User: I have a 68-residue minibinder aimed at an intracellular protease from Pseudomonadota. How does it sit?

Target: MKHVLILSTNGFEQSELMDPKANLENAGIKTTVASLEDGEIKGWDGGDWGKSVAVDITVGDVKVDDYDALLLPGGQINPDLLRVNDDAVQIVRDFAKADKPIAAICHAPWLLIEAGLVEGKTLTSYHSISTDMKNAGANFVDQEVARDGNLITSRNPDDIPAFSQALIDMVEGSAAKAA

Starting design: NEELEREYAELARDYGTYAAYARLSREILRAGKESPKDMRLARQILEISLGHMEEHRRRMEAAARKMQ

The two are predicted to dock like this:
Amino acid sequence: MKHVLILSTNGFEQSELMDPKANLENAGIKTTVASLEDGEIKGWDGGDWGKSVAVDITVGDVKVDDYDALLLPGGQINPDLLRVNDDAVQIVRDFAKADKPIAAICHAPWLLIEAGLVEGKTLTSYHSISTDMKNAGANFVDQEVARDGNLITSRNPDDIPAFSQALIDMVEGSAAKAA
Amino acid sequence: NEELEREYAELARDYGTYAAYARLSREILRAGKESPKDMRLARQILEISLGHMEEHRRRMEAAARKMQ
């Protein structure tokens, strides 16, 4: 059974964590939610705090070898908090070093920047951080899904079905579509 | 002008989200009823959000000057 790690903290865009998680599980892929502290993390929905999800493991206990891929949900404050946490950024680097899929949506590509993964890559993100992506050296595109090597990026909640499917395809070893 | 108006609108939208984070964080901090962990989180979110609001305000002002 394939197993995806979801790395998030408080302020995740509710649909960008919960919907891909459900899509992965419906495809027979196990999921684990990692965060900075145990307990729960609260989502953001429609301009206010939303539903919570349980934290399954803290970042200090994550072993990359236990997982087949990394999923980085968006939201504005969620990746902002993660990208200044050394352990969270190191998880992203470790998945990249292991040549495992990393999928990041919305503002989550900020984590790819901090991990040093974006230079020369064809990537997308939420529009408001496109300048950050370009300044970090990305070949930025405005696409529903951008795939470059082990990296999958998408823009916003409308992209979630395609984003989820791209990650499922890569985790299951299906032939990737040409970039 | 259309590009600058779009830039301004996008900055204003993001500013609104950071303002909501700040408002809700201040309510938590004023009430003082959450755990120490959640109080620290609220202070952190407030600080981050105020920083983004200040940056977005500056960028919105710059865009507005170019539109005149």

Reply: It lays two helices on the target. The first runs from the target's His127 and Ser128, past Gln76, to Trp44 and Trp49. The second covers the target's Ile77, Asp80 and Leu81, and forms a salt bridge with its Glu37. All structures and effects here are computed, and none comes from experiment.

User: The binder's Asp14 hydrogen-bonds to target Ser128, and its Tyr21 rests on target Trp44 and Ile77. Would glutamine in place of Asp14, with methionine in place of Tyr21, make binding worse or better?

Reply: Worse, by prediction, so the start remains the incumbent. Gln14 trades Ser128 for target Tyr126 and Gln76, while Met21 keeps the same partners. Losing either the carboxylate or the ring could be responsible.

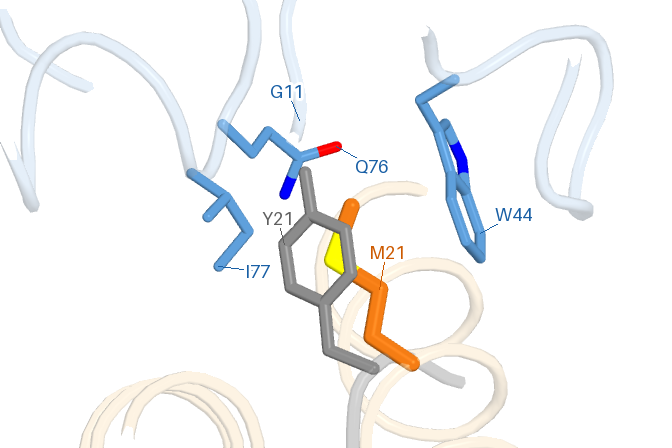
Methionine in place of Tyr21 near target Trp44 and Ile77, with the old side chain gray, the new one orange and target residues blue. Dashes in these pictures mark polar contacts in a single prediction; only those that persist from model to model count as bonds in the text.

User: Binder Glu10 lies against target His127. What's the verdict on glutamine in place of Glu10, plus glutamate in place of Asp14?

Reply: Unfavorable: weaker predicted binding. The mutant has no reliable placement on the target, so contacts cannot explain the loss.

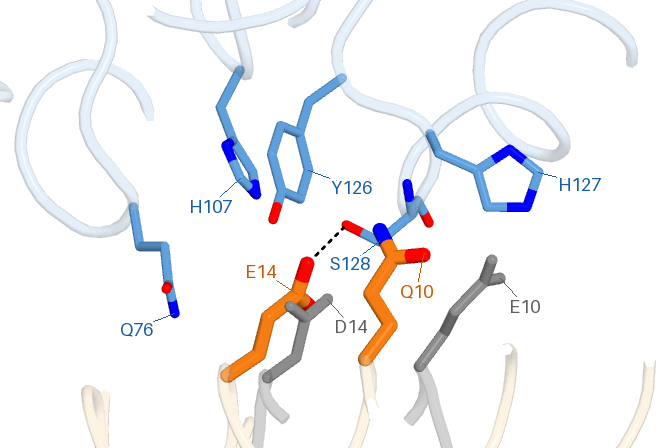
Glutamine in place of Glu10 and glutamate in place of Asp14, near target His127 and Ser128.

User: Binder His52 hydrogen-bonds to target Asp80. With tyrosine in place of His52 and phenylalanine in place of Tyr21, would binding suffer?

Reply: No, it is expected to hold steady, and the incumbent stays. Phe21 adds target Trp49, and Tyr52 hydrogen-bonds to target Asp80 and Arg83, without evident net benefit.

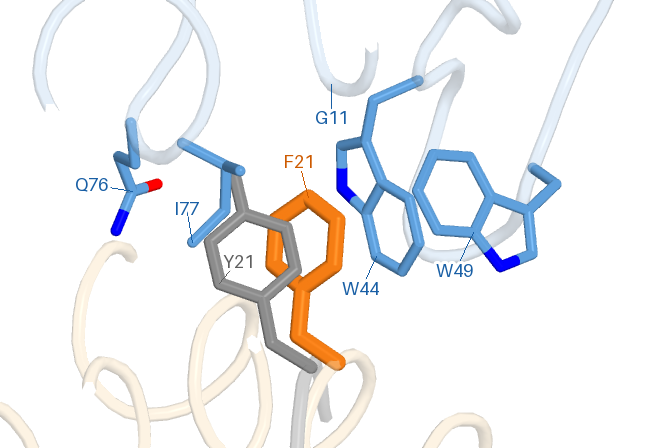
Phenylalanine in place of Tyr21, among target Trp44, Trp49 and Ile77.

User: Binder Thr17 hydrogen-bonds to target Gln76. With glutamine in place of Thr17, and again phenylalanine in place of Tyr21, is binding more or less avid?

Reply: More avid in the model, and both edits carry forward. Gln17 lies against Gln76, and Phe21 keeps target Trp44 and Ile77. These contacts hardly explain the gain, though later models show Gln17 hydrogen-bonding to target Trp44 and the Gly47 backbone, so its reach may help.

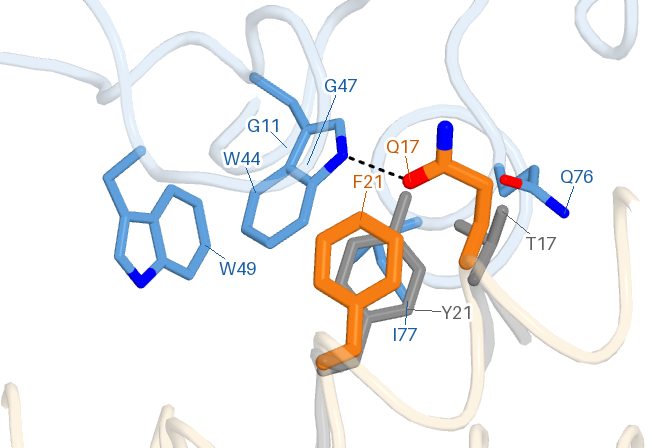
Glutamine in place of Thr17 and phenylalanine in place of Tyr21, near target Trp44, Gly47 and Gln76.

User: Binder Arg13 hydrogen-bonds to target Tyr126, and binder Ile48 touches target Leu81. Would a mutant with tyrosine in place of Arg13 and phenylalanine in place of Ile48 beat the incumbent?

Reply: Most likely, by a wide predicted margin, and it takes over. Phe48 spreads across target Asp80, Leu81 and Val84, plausibly burying more nonpolar surface. Tyr13 only grazes the target, but nearby binder Glu10 and Leu11 gain contacts along the target's Tyr126 to Ser128 loop. Either edit could contribute.

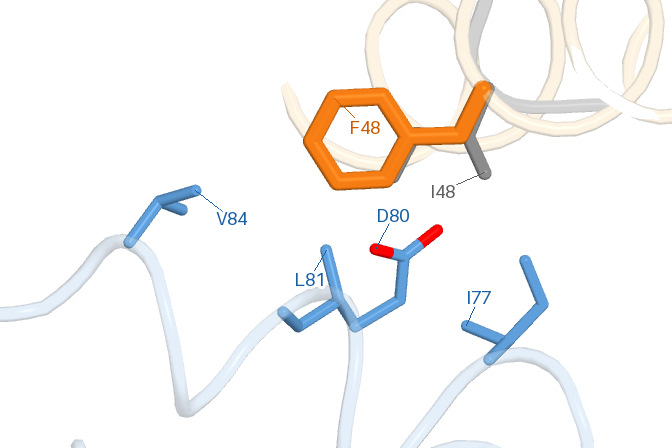
Phenylalanine in place of Ile48, beside target Asp80, Leu81 and Val84.

User: Binder Glu3 just brushes target Lys134. Would tryptophan in place of Glu3, with lysine in place of the lightly engaged Tyr13, be worse or better?

Reply: Far worse, the prediction says. Trp3 reaches target His127 and Lys13 skims Tyr126, but the recent loop contacts of binder Glu10 and Leu11 largely disappear. Removing an acid and adding a base may also suit the area around Lys134 poorly.

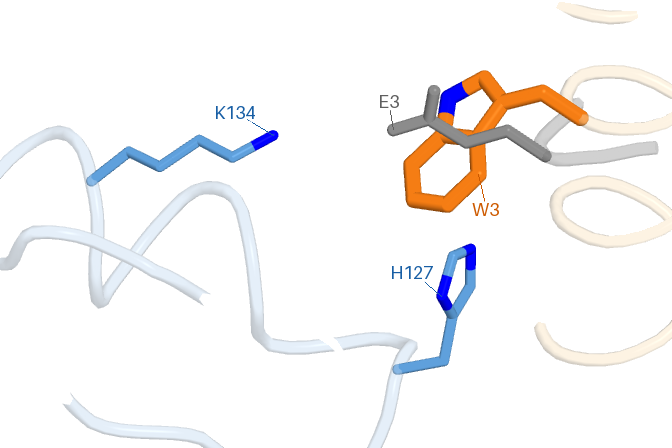
Tryptophan in place of Glu3, near target His127 and Lys134.

User: Binder Asp14 now hydrogen-bonds to target Gln76, His107 and Ser128, and binder Leu24 touches target Trp44 and Asp48. What's the verdict on glutamine in place of Asp14 and alanine in place of Leu24?

Reply: Strongly unfavorable for modelled binding. The binder shifts, Gln14 loses His107 while touching target Trp110, and Ala24 keeps only Trp44. Aspartate's short, charged side chain may fit this polar spot best, though the smaller Ala24 could also cost.

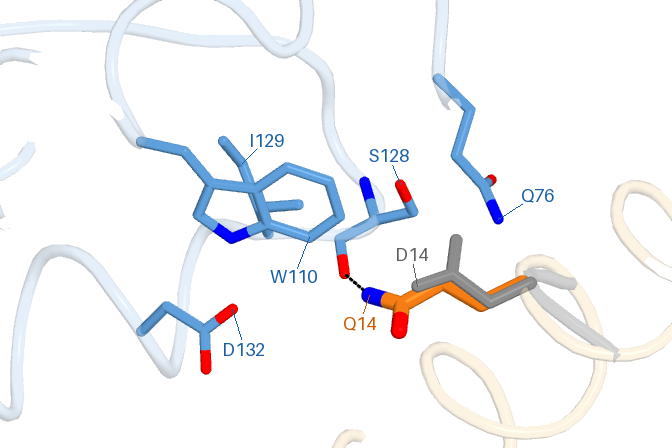
Glutamine in place of Asp14 near target Gln76, Trp110 and Ser128, with the old binder laid onto the new pose.

User: Binder Phe21 nestles among target Gly11, Trp44, Trp49 and Ile77. With aspartate in place of Phe21 and alanine in place of Glu3, would binding suffer?

Reply: Yes, it is predicted to suffer badly. The binder moves, Asp21 keeps only Trp44, and Ala3 has no lasting partner. A charge in this hydrophobic pocket is probably costly, although the edits are not separated.

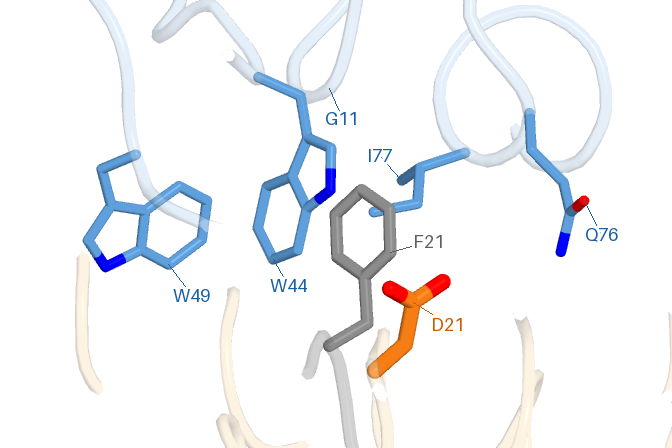
Aspartate in place of Phe21, among target Trp44, Trp49 and Ile77.

User: Binder Gln17 hydrogen-bonds to target Trp44 and Gly47. After threonine in place of Gln17 and tyrosine in place of Glu3, is binding more or less avid?

Reply: Much less avid, as computed. Thr17 touches target Trp44 and Gln76 but seems too short for those bonds. Tyr3 meets target His127 and, as with Trp3, binder Glu10 loses its bond to that residue's backbone.

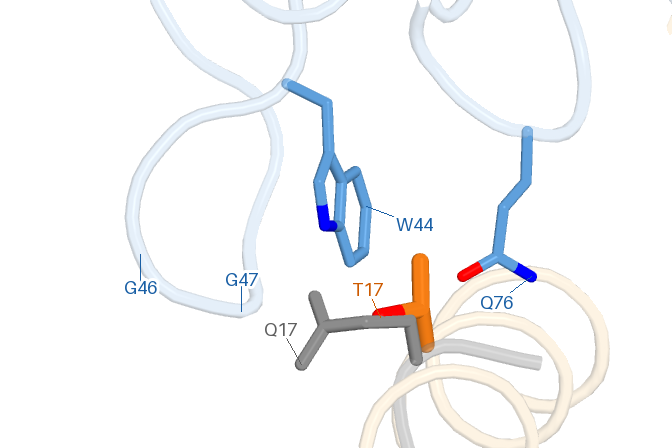
Threonine in place of Gln17, near target Trp44, Gly47 and Gln76.

User: Binder Gln44 leans on target Leu81. Would histidine in place of Gln44, with histidine in place of Tyr13, beat the incumbent?

Reply: Probably not; it is predicted to fall far short. His13 hydrogen-bonds to target Tyr126, but His44 loses Leu81 and the binder shifts. The new bond apparently cannot offset the disturbed packing.

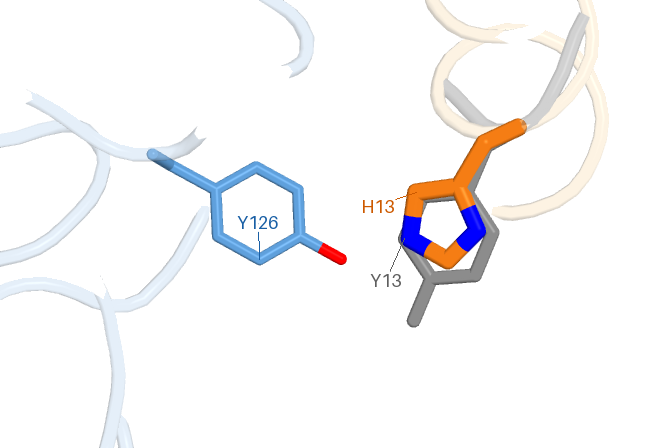
Histidine in place of Tyr13 beside target Tyr126, with the old binder laid onto the new pose.

User: Binder Glu10 touches target Tyr126 and hydrogen-bonds to the His127 backbone. Would leucine in place of Glu10 and leucine in place of Gln44 be worse or better?

Reply: Much worse in the model. Leu10 touches His127 but its side chain cannot hydrogen-bond, and Leu44 scarcely reaches target Leu81. Binder Asp14 also loses bonds to target Gln76 and His107, suggesting an interdependent polar network.

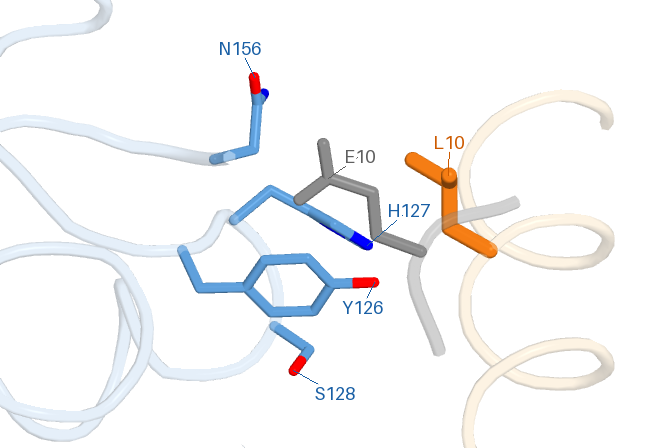
Leucine in place of Glu10, near target Tyr126, His127 and Ser128.

User: Binder His52 contacts target Asp80 and Trp110, while binder Glu55 has no regular partner. What's the verdict on arginine in place of His52 and glutamine in place of Glu55?

Reply: Favorable: stronger predicted binding, making this mutant the incumbent. Arg52 forms a salt bridge with Asp80, despite target Arg83 nearby. Gln55 grazes target Asp132, and binder Glu7 and Arg59 gain target Thr131. Both edits make the binder more positive near these aspartates, which probably helps.

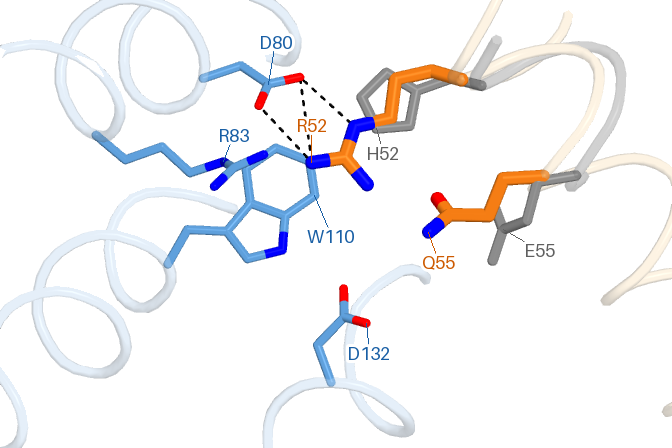
Arginine in place of His52 and glutamine in place of Glu55, near target Asp80, Arg83 and Asp132.

User: With histidine in place of that Arg52, and methionine in place of the pocket-bound Phe21, would binding suffer?

Reply: Yes, heavily, by prediction. His52 reduces the salt bridge with target Asp80 to a hydrogen bond, and binder Arg59 loses its bridge to target Asp132. Met21 misses target Gly11 and Trp49, perhaps filling the pocket less well than a ring.

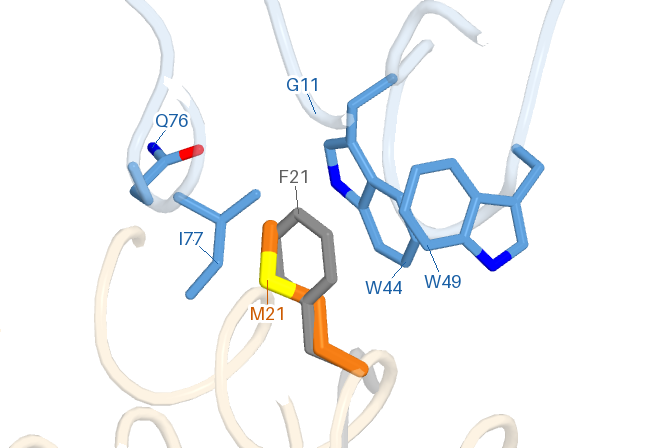
Methionine in place of Phe21, among target Gly11, Trp44, Trp49 and Ile77.

User: Binder Ala20 sits against target Trp44 and Gly47. After methionine in place of Ala20 and tyrosine in place of Phe21, is binding more or less avid?

Reply: Less avid, the model suggests. Met20 keeps both partners, but Tyr21 trades target Gly11 and Trp49 for Gln76. The binder shifts, breaking salt bridges from its Glu3 and Arg6 to target Lys134 and Asp142. Extra bulk at either position may displace it.

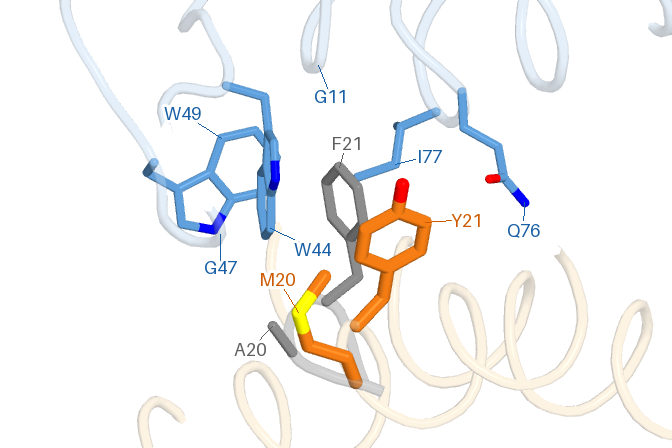
Methionine in place of Ala20 and tyrosine in place of Phe21, near target Trp44, Gly47 and Trp49.

User: Binder Leu41 touches target Asn10. Would threonine in place of Leu41, with proline in place of Ala20, beat the incumbent?

Reply: Probably not; predicted binding is weaker. Thr41 hardly reaches Asn10, Pro20 loses target Gly47, and another shift breaks the same salt bridges. Proline lacks the backbone NH a helix needs, so distortion is plausible.

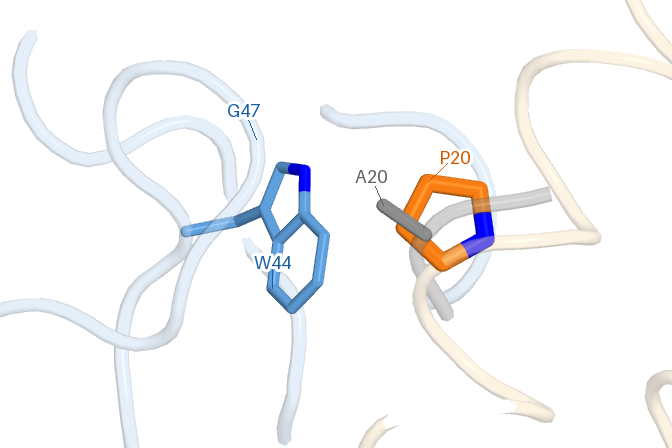
Proline in place of Ala20, beside target Trp44 and Gly47.

User: Which design comes out best, and what does this target want?

Reply: The best carries Tyr13, Gln17, Phe21, Phe48, Arg52 and Gln55. It is predicted to bind far better than the start, with a confidently modelled interface.

Final design: NEELEREYAELAYDYGQYAAFARLSREILRAGKESPKDMRLARQILEFSLGRMEQHRRRMEAAARKMQ

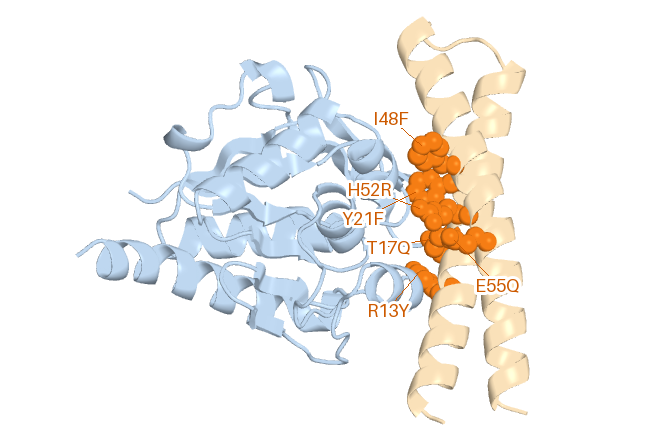
The whole final complex, target pale blue and binder pale orange, with side chains that differ from the start as orange spheres.

The predictions favor phenylalanine at binder position 21, between target Trp44, Trp49 and Ile77, and at 48, over target Leu81 and Val84. They favor Glu10 and Asp14 against the target's His127, Ser128 and His107, a long polar Gln17 reaching target Trp44 and Gly47, and a positive Arg52 facing target Asp80.

They also favor keeping the binder's small Ala20, along with its Glu3, Tyr13 and Gln44. They argue against charge at 21, aromatics at 3, proline at 20 and replacing the acids at 10 and 14. Since the edits come in pairs, each single-position preference remains an inference.